User: The target is ribosomal protein eL27: MGKFMKPGKVVLVLAGGYSGHKVVIMKNIDDGTSDRPYSHALVAGIDRYPQKVTAAMGKNKITKRSKIKSFVKVYKYIHLMPTRYSVDIPLDKSVINKDIFRDPALKCKAQREAKIKFEERYKTGQNKWFFQKLRF

The starting antibody Fv is: VH: QVQLVQSGAEVKKPGASVKVSCKAFGYNFLENFTHWVRQAPGQGLEWVGWINNYYPFIRYAQKFQGRVTMTRDTSISTAYMELSRLRSDDTAVYYCARSEIELFFRIDSWGQGTMVTVSS VL: DIQMTQSPSSVSASVGDRVTIACQASQYIYNGLNWYQQRPGKAPQLLIYKASTLQSGVPSRFSGSGSGTDFTLTINSLQPEDFATYYCQQSGLTPYTFGGGTKLEIK

Co-folded model of the target and the binder:
């Protein structure tokens, strides 16, 4: 169970408003905590997906189409499904952690960190599957 | 062409077990969930559970927890559902169905159904 | 578990009629709802997923609407082949659950 939820793993959200979205595991909590006595994980994901870009596009068009809206959230393992994919996006764990939910300013900063790093990675053309919106 | 072909009808006595097979054709078995849904005669549809054909990620409806086992054999693209301690109210047509892992909510292809009759 | 209440349980209609079937979830499921058609003696067939997205190959006379807890299937200009039983199914949270069905009969 826990080996499929390691940091960097891409998983699918199975329930809630982000059902069908892809997320990356930031921190896995296999044994739960006192306030969440069940297996859960901190994830970062894409709320609004970027548009397709090509090498033929100008720099301004690429930048505009590469915009991402991100989110950070905690999910029970029962609401997550592991995939074969992993990403090595260097998300700063000192910024993106469970403590962010105590303070809206910390959560905003964490979502901005995820947005910046996702946009930087998307522009390289790496991890294409993670940045593709599910077709529905 | 996507097709799911199920094993034939079964007649069982109360207390026995039944194992229904579902062979996949025309799609990449490993990129799909297999769902099991049953329908008692003259009744509606009842979801039994699902299995991820690649990872053995399994969820059963609570009603069947402890009596149902879902497995698959990836070498022959076949999923199985085993139901134990059969009762007369388990008499139903049992369907397998699939959804693509990336579209797990879209159950778009169904097997022909397997009639399981439980009688003394 | 999320209960799905489907209404009406049956409806009589003529070819060419417009039919509306309702489905209500006991909990908020966003747009996680599928509609199925089942002809007598046959397996169910997917018509609509994610509340309003038409499955490939399904005629455009079928449409779905709704979100949250209240959902509707509409069949415009009913055809002879549409006389069947219709089920809603929530896909918002496992275990998935079905409505009780709506039998559509020839008037």
């Amino acid at each position: 169970m826990g080996k499929f939820m390691k940091p960097g793993k891409v998983v699918l959200v199975l329930a809630g408003g982000y059902s069908g979205h892809k997320v990356v595991i930031m921190k896995n909590i296999d044994d739960g905590t006192s306030d969440r006595p069940y297996s859960h994980a901190l994830v970062a994901g894409i709320d609004r997906y970027p548009q397709k870009v090509t090498a033929a596009m100008g720099k301004n068009k690429i930048t505009k189409r590469s915009k991402i809206k991100s989110f950070v959230k905690v999910y029970k393992y029962i609401h997550l499904m592991p995939t074969r994919y992993s990403v090595d996006i260097p998300l700063d764990k000192s910024v993106i952690n469970k403590d962010i939910f105590r303070d809206p300013a910390l959560k905003c900063k964490a979502q901005r960190e995820a947005k910046i790093k996702f946009e930087e990675r998307y522009k390289t053309g790496q991890n294409k599957w993670f940045f593709q919106k599910l077709r529905f | 062409q996507v097709q799911l072909v199920q094993s034939g009808a079964e007649v069982k006595k109360p207390g026995a077990s039944v194992k229904v097979s579902c062979k996949a054709f025309g799609y990449n078995f490993l990129e799909n969930f297999t769902h099991w849904v049953r329908q008692a005669p003259g009744q509606g549809l009842e979801w039994v559970g699902w299995i991820n054909n690649y990872y053995p990620f399994i969820r059963y409806a609570q009603k069947f927890q402890g009596r149902v086992t879902m497995t698959r054999d990836t070498s022959i693209s076949t999923a199985y559902m085993e139901l134990s301690r059969l009762r007369s109210d388990d008499t139903a047509v049992y369907y397998c169905a699939r959804s693509e892992i990336e579209l797990f909510f879209r159950i778009d292809s169904w097997g022909q159904g397997t009639m399981v009759t439980v009688s003394s | 578990d999320i209960q799905m209440t489907q209404s009406p349980s049956s409806v009589s209609a003529s070819v060419g009629d417009r039919v509306t079937i309702a489905c209500q979830a006991s909990q908020y499921i966003y747009n996680g709802l599928n509609w199925y058609q089942q002809r007598p003696g046959k397996a169910p067939q997917l018509l609509i997923y994610k509340a309003s997205t038409l499955q490939s190959g399904v005629p455009s006379r079928f449409s779905g609407s709704g979100s949250g807890t209240d959902f509707t299937l509409t069949i415009n200009s009913l055809q002879p082949e549409d006389f069947a039983t219709y089920y809603c199914q929530q896909s918002g949270l496992t275990p998935y659950t079905f409505g009780g069905g709506t039998k559509l009969e020839i008037k």

Where do they meet?

Model: The modelled site spans target V13 to G20, I78 to T83, F4, and the C-terminal W129, L134 and F136. Every structure here is a prediction, and effects on binding come from scoring those structures, not from measurement. Numbering is sequential along each chain.

User: What does heavy-chain Y55W/L103V with light-chain G92L do?

Model: Heavy-chain Y55 rests against target F4, P82 and T83, hydrogen-bonding to the T83 backbone. Heavy-chain L103 grazes target L134 to F136, and light-chain G92 grazes target L14 to G16. The mutant is far inferior to the start by the score. It has no reliable placement, and no single change can be blamed.

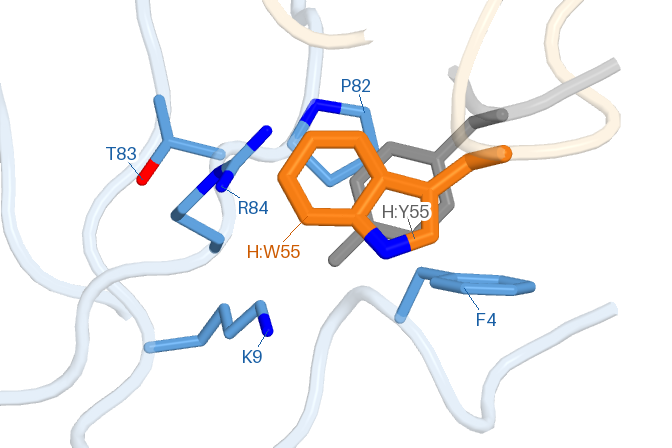
Heavy-chain Y55W near target F4, P82 and T83, with the old side chain gray, the new one orange and the target blue. Only one of the repeated predictions is pictured each time, with dashes for its possible hydrogen bonds; the description keeps to bonds found in a majority of the models.

User: And heavy-chain E102D?

Model: The glutamate hydrogen-bonds to target W129 and touches L134. Shortening it is predicted to be very harmful. No dependable complex emerges; aspartate may fall short of the tryptophan.

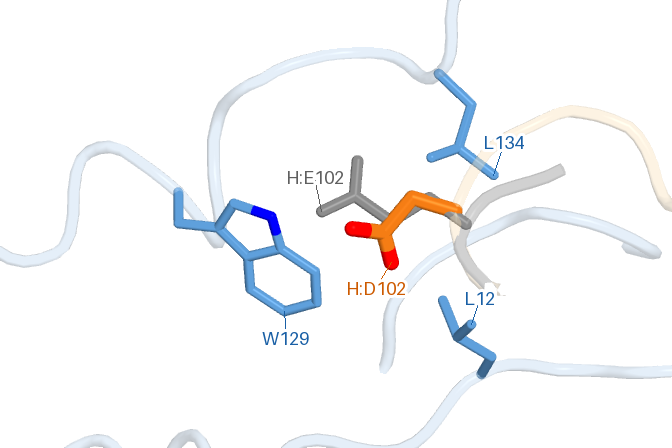
Heavy-chain E102D, overlaid on the earlier pose, near target W129 and L134.

User: What about heavy-chain Y55N with light-chain G32N/G92N?

Model: The tyrosine holds target F4, P82 and T83, while the glycines contribute little contact. This mutant is superior by the score and becomes the running best. Both light-chain asparagines hydrogen-bond to the target G16 backbone, and light-chain Y49 meets target F136, while heavy-chain N55 only brushes target P82. Amides plausibly suit the accessible backbone at a glycine, though no change is isolated.

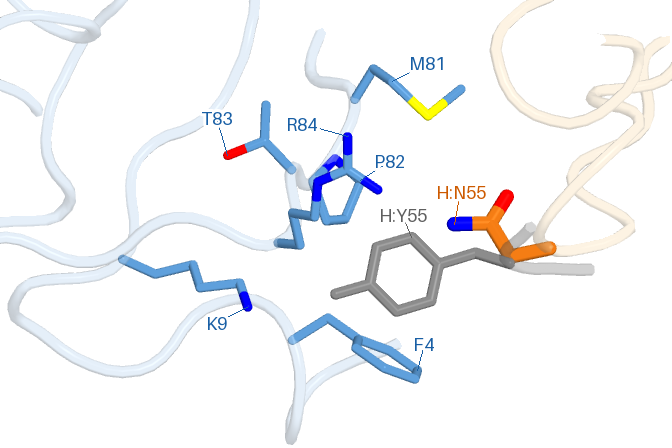
Heavy-chain Y55N near target F4, P82 and T83.

User: How does light-chain Y30L fare?

Model: The tyrosine lies against target G16 and G17. Leucine is predicted to be very harmful, leaving the docking uncertain. A flat ring probably covers these glycines better than a branched side chain.

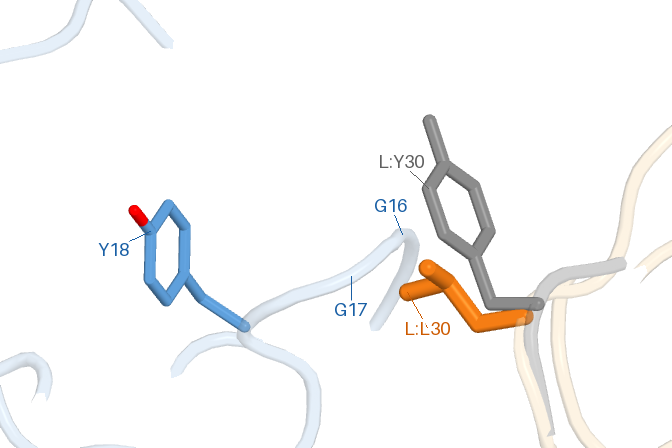
Light-chain Y30L, overlaid on the earlier pose, near target G16 and G17.

User: And heavy-chain Y54E?

Model: This tyrosine has no consistent target contact. The change is predicted to be helpful and joins the running best. Glutamate only skims target R84, so charge attraction is a likelier reason than packing.

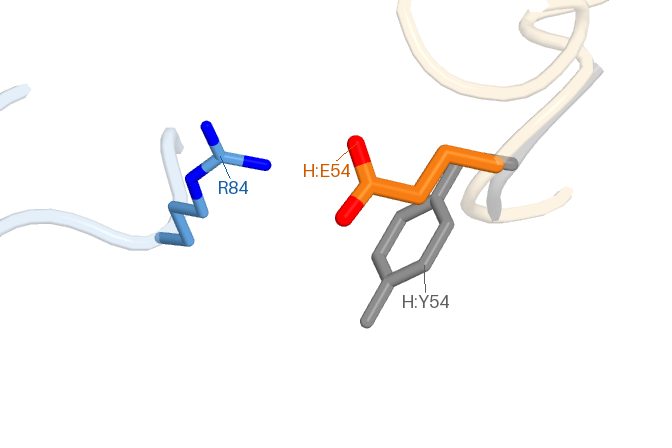
Heavy-chain Y54E beside target R84.

User: What of heavy-chain L30A with light-chain Y30N/N92S?

Model: The leucine has no steady target partner, the tyrosine covers target G16 and G17, and the asparagine bonds to the G16 backbone. By the score, the mutant is far inferior. It finds no convincing pose, perhaps because two holds on the glycine loop change together.

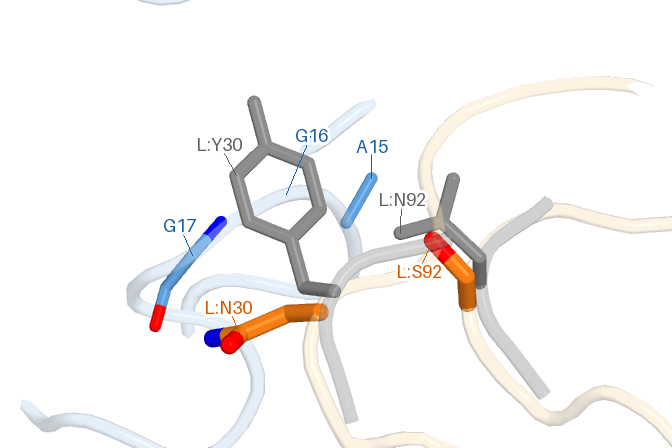
Light-chain Y30N/N92S, overlaid on the earlier pose, near target A15, G16 and G17.

User: What does heavy-chain F104Y do?

Model: The phenylalanine nestles against target V13, L14 and G20. Adding a hydroxyl is predicted to be very harmful. The placement becomes unreliable, suggesting that this nonpolar spot lacks room or a partner for the hydroxyl.

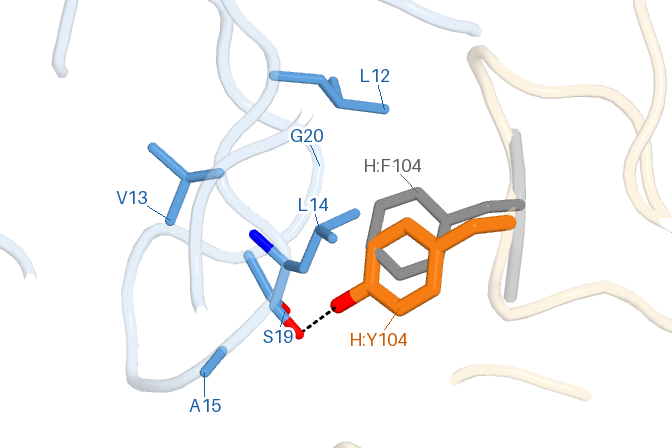
Heavy-chain F104Y near target V13, L14 and G20.

User: And heavy-chain F33L?

Model: The ring leans on target M81. Leucine is far superior by the score and enters the running best. It keeps that contact, while heavy-chain W50, F57 and F104 pick up target L14, P82 and M81, respectively. The smaller side chain may let its neighbours settle closer.

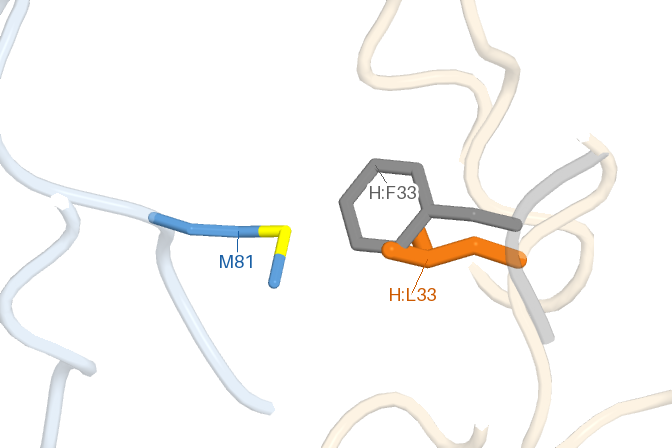
Heavy-chain F33L beside target M81.

User: How about heavy-chain E54F?

Model: In the running best, this glutamate forms a salt bridge with target R84. The change is predicted to be harmful. Phenylalanine still touches the arginine and contacts appear elsewhere, so the lost charge pairing probably matters more.

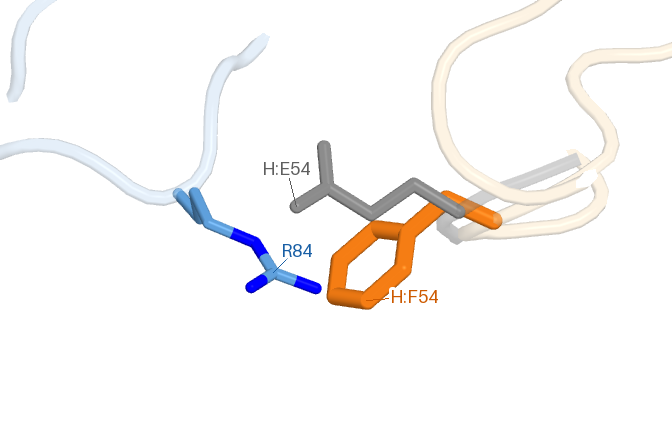
Heavy-chain E54F beside target R84.

User: What happens with heavy-chain I101L/F104N/F105L?

Model: Heavy-chain I101 grazes target L12 and M81, while the phenylalanines meet target V13, L14, G20 and M81 in one case and F136 in the other. The mutant is far inferior by the score, with no trustworthy pose. Losing both rings is a plausible cause, but the effects cannot be separated.

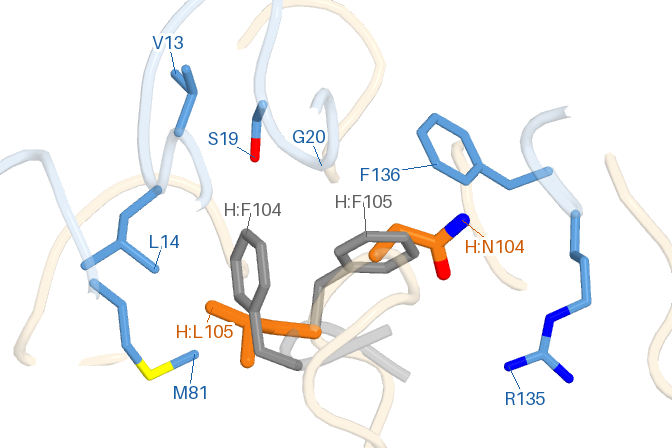
Heavy-chain F104N/F105L, overlaid on the earlier pose, near target L14, M81 and F136.

User: And heavy-chain F57Y with light-chain Y30L/K50V?

Model: The phenylalanine contacts target M1, M81 and P82, and the tyrosine G16 and G17. The lysine bonds to the target S19 backbone and lies against F136. Together the changes are predicted to be very harmful. Heavy-chain Y57 adds a hydrogen bond to the target L80 backbone, but light-chain L30 keeps only target G16, and the valine scarcely reaches F136. Light-chain N32 also loses its bond, so a loosened glycine loop may outweigh the gain.

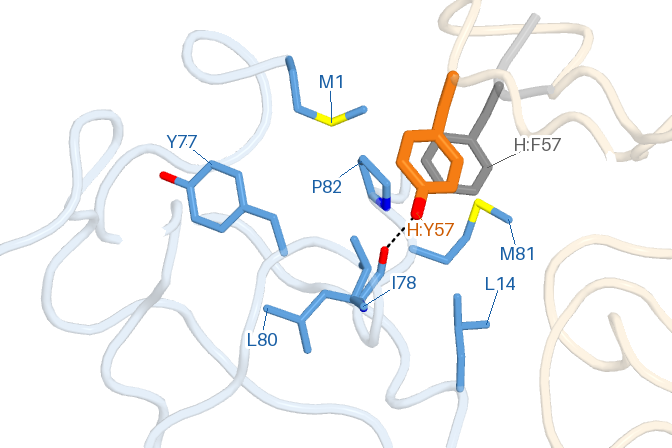
Heavy-chain F57Y near target M1, L80, M81 and P82.

User: What about heavy-chain E100Y?

Model: The glutamate makes a salt bridge with target R135. Tyrosine is inferior by the score. It finds no steady contact, and packing on target F136 thins; the bridge may help position the target's tail.

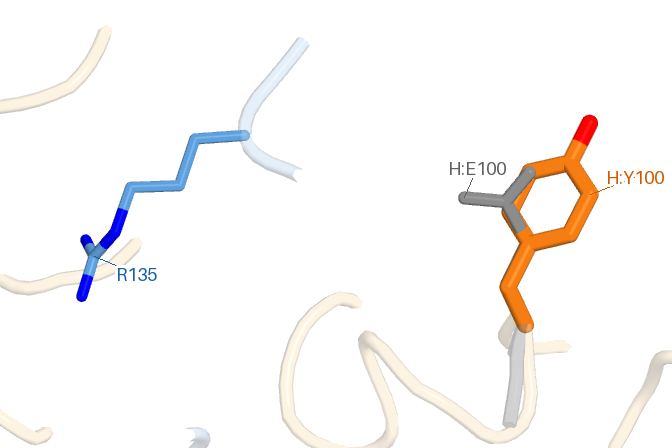
Heavy-chain E100Y beside target R135.

User: How does heavy-chain F104Q with light-chain Y30S/S91L do?

Model: Both rings sit on the target's V13 to G20 stretch, where the serine brushes L14 and S19. The score rates this mutant far inferior. The antibody docks differently, with the glutamine bonding to target T124 and Q126, possibly because the original site loses two aromatic anchors.

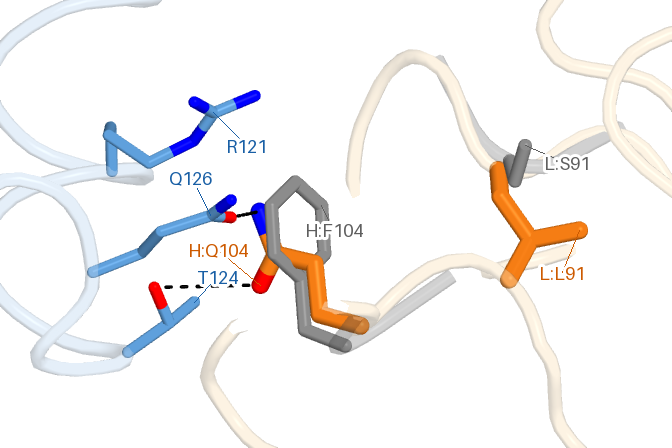
Heavy-chain F104Q and light-chain S91L near target R121, T124 and Q126, with the old binder overlaid on the new pose.

User: And light-chain L93F?

Model: The leucine lightly touches target A15 and H79. Enlarging it is predicted to be harmful. Phenylalanine packs against target I78 and H79, so the contacts do not explain the result.

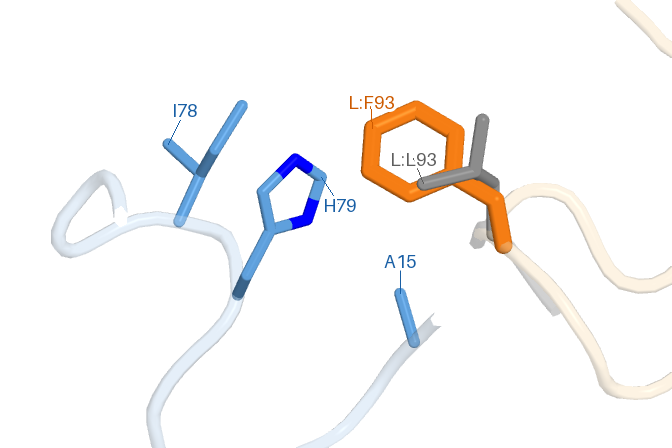
Light-chain L93F near target A15, I78 and H79.

User: What does light-chain K50Y do?

Model: The lysine engages target F136 and the S19 backbone. Tyrosine is far inferior by the score. It keeps the packing but loses the hydrogen bond, and heavy-chain L103 slips off target F136. Lysine's flexible reach probably lets it serve both partners.

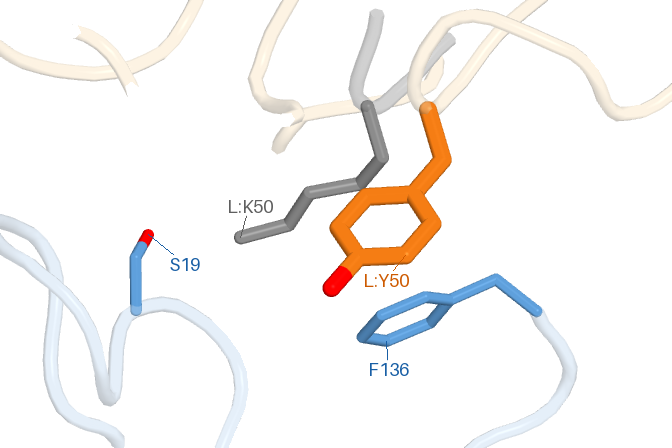
Light-chain K50Y near target S19 and F136.

User: And heavy-chain E100D?

Model: This glutamate pairs with target R135. The shorter acid is predicted to be harmful. Like tyrosine, it makes no steady contact, suggesting that reach matters as well as charge.

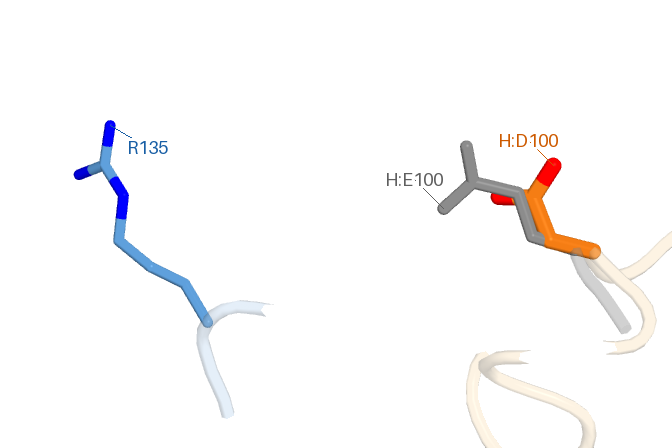
Heavy-chain E100D beside target R135.

User: What about heavy-chain I101D?

Model: The isoleucine just reaches target L12 and M81. Aspartate is predicted to be very harmful, despite a new salt bridge with target R84. Placing a charge near nonpolar residues may cost more than the bridge returns.

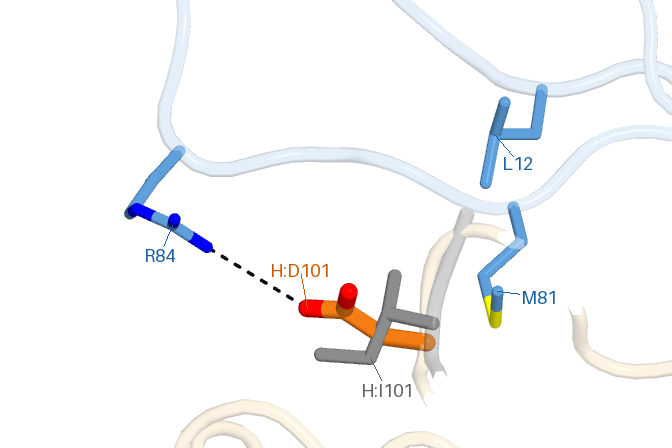
Heavy-chain I101D near target L12, M81 and R84.

User: Which design ranks highest overall?

Model: Heavy-chain F33L/Y54E/Y55N with light-chain G32N/G92N, which is far superior to the start by the score and has a confidently predicted interface.

Its sequence is: VH: QVQLVQSGAEVKKPGASVKVSCKAFGYNFLENLTHWVRQAPGQGLEWVGWINNENPFIRYAQKFQGRVTMTRDTSISTAYMELSRLRSDDTAVYYCARSEIELFFRIDSWGQGTMVTVSS VL: DIQMTQSPSSVSASVGDRVTIACQASQYIYNNLNWYQQRPGKAPQLLIYKASTLQSGVPSRFSGSGSGTDFTLTINSLQPEDFATYYCQQSNLTPYTFGGGTKLEIK

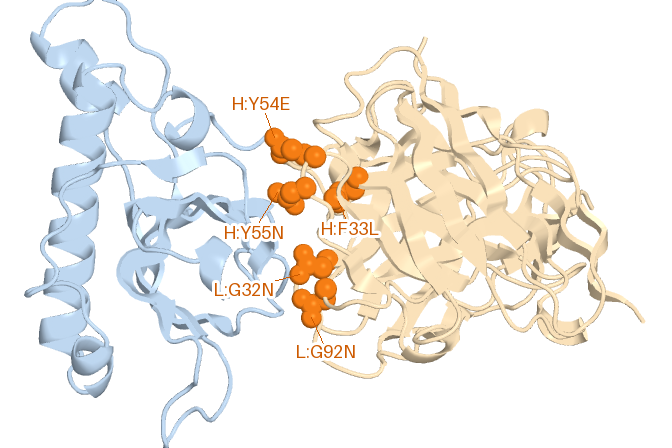
The whole final complex, with the target pale blue, the binder pale orange and side chains that differ from the start as orange spheres.

User: What does this target want from a binder?

Model: The predictions favor a nonpolar centre over target L14 and M81, with heavy-chain W50, F57 and F104 joined by leucine at heavy-chain 33. At the target's G16 to S19 loop, they favor the ring of light-chain Y30 and hydrogen-bond donors at light-chain N32, K50 and N92. Heavy-chain glutamates at 54, 100 and 102 suit target R84, R135 and W129, respectively, while heavy-chain L103 and F105 cover target F136.

They disfavor shortening heavy-chain E100 or E102, adding polarity at heavy-chain 101 or 104, removing the ring at light-chain 30, and placing aromatics at heavy-chain 54 or 100 or light-chain 50 or 93.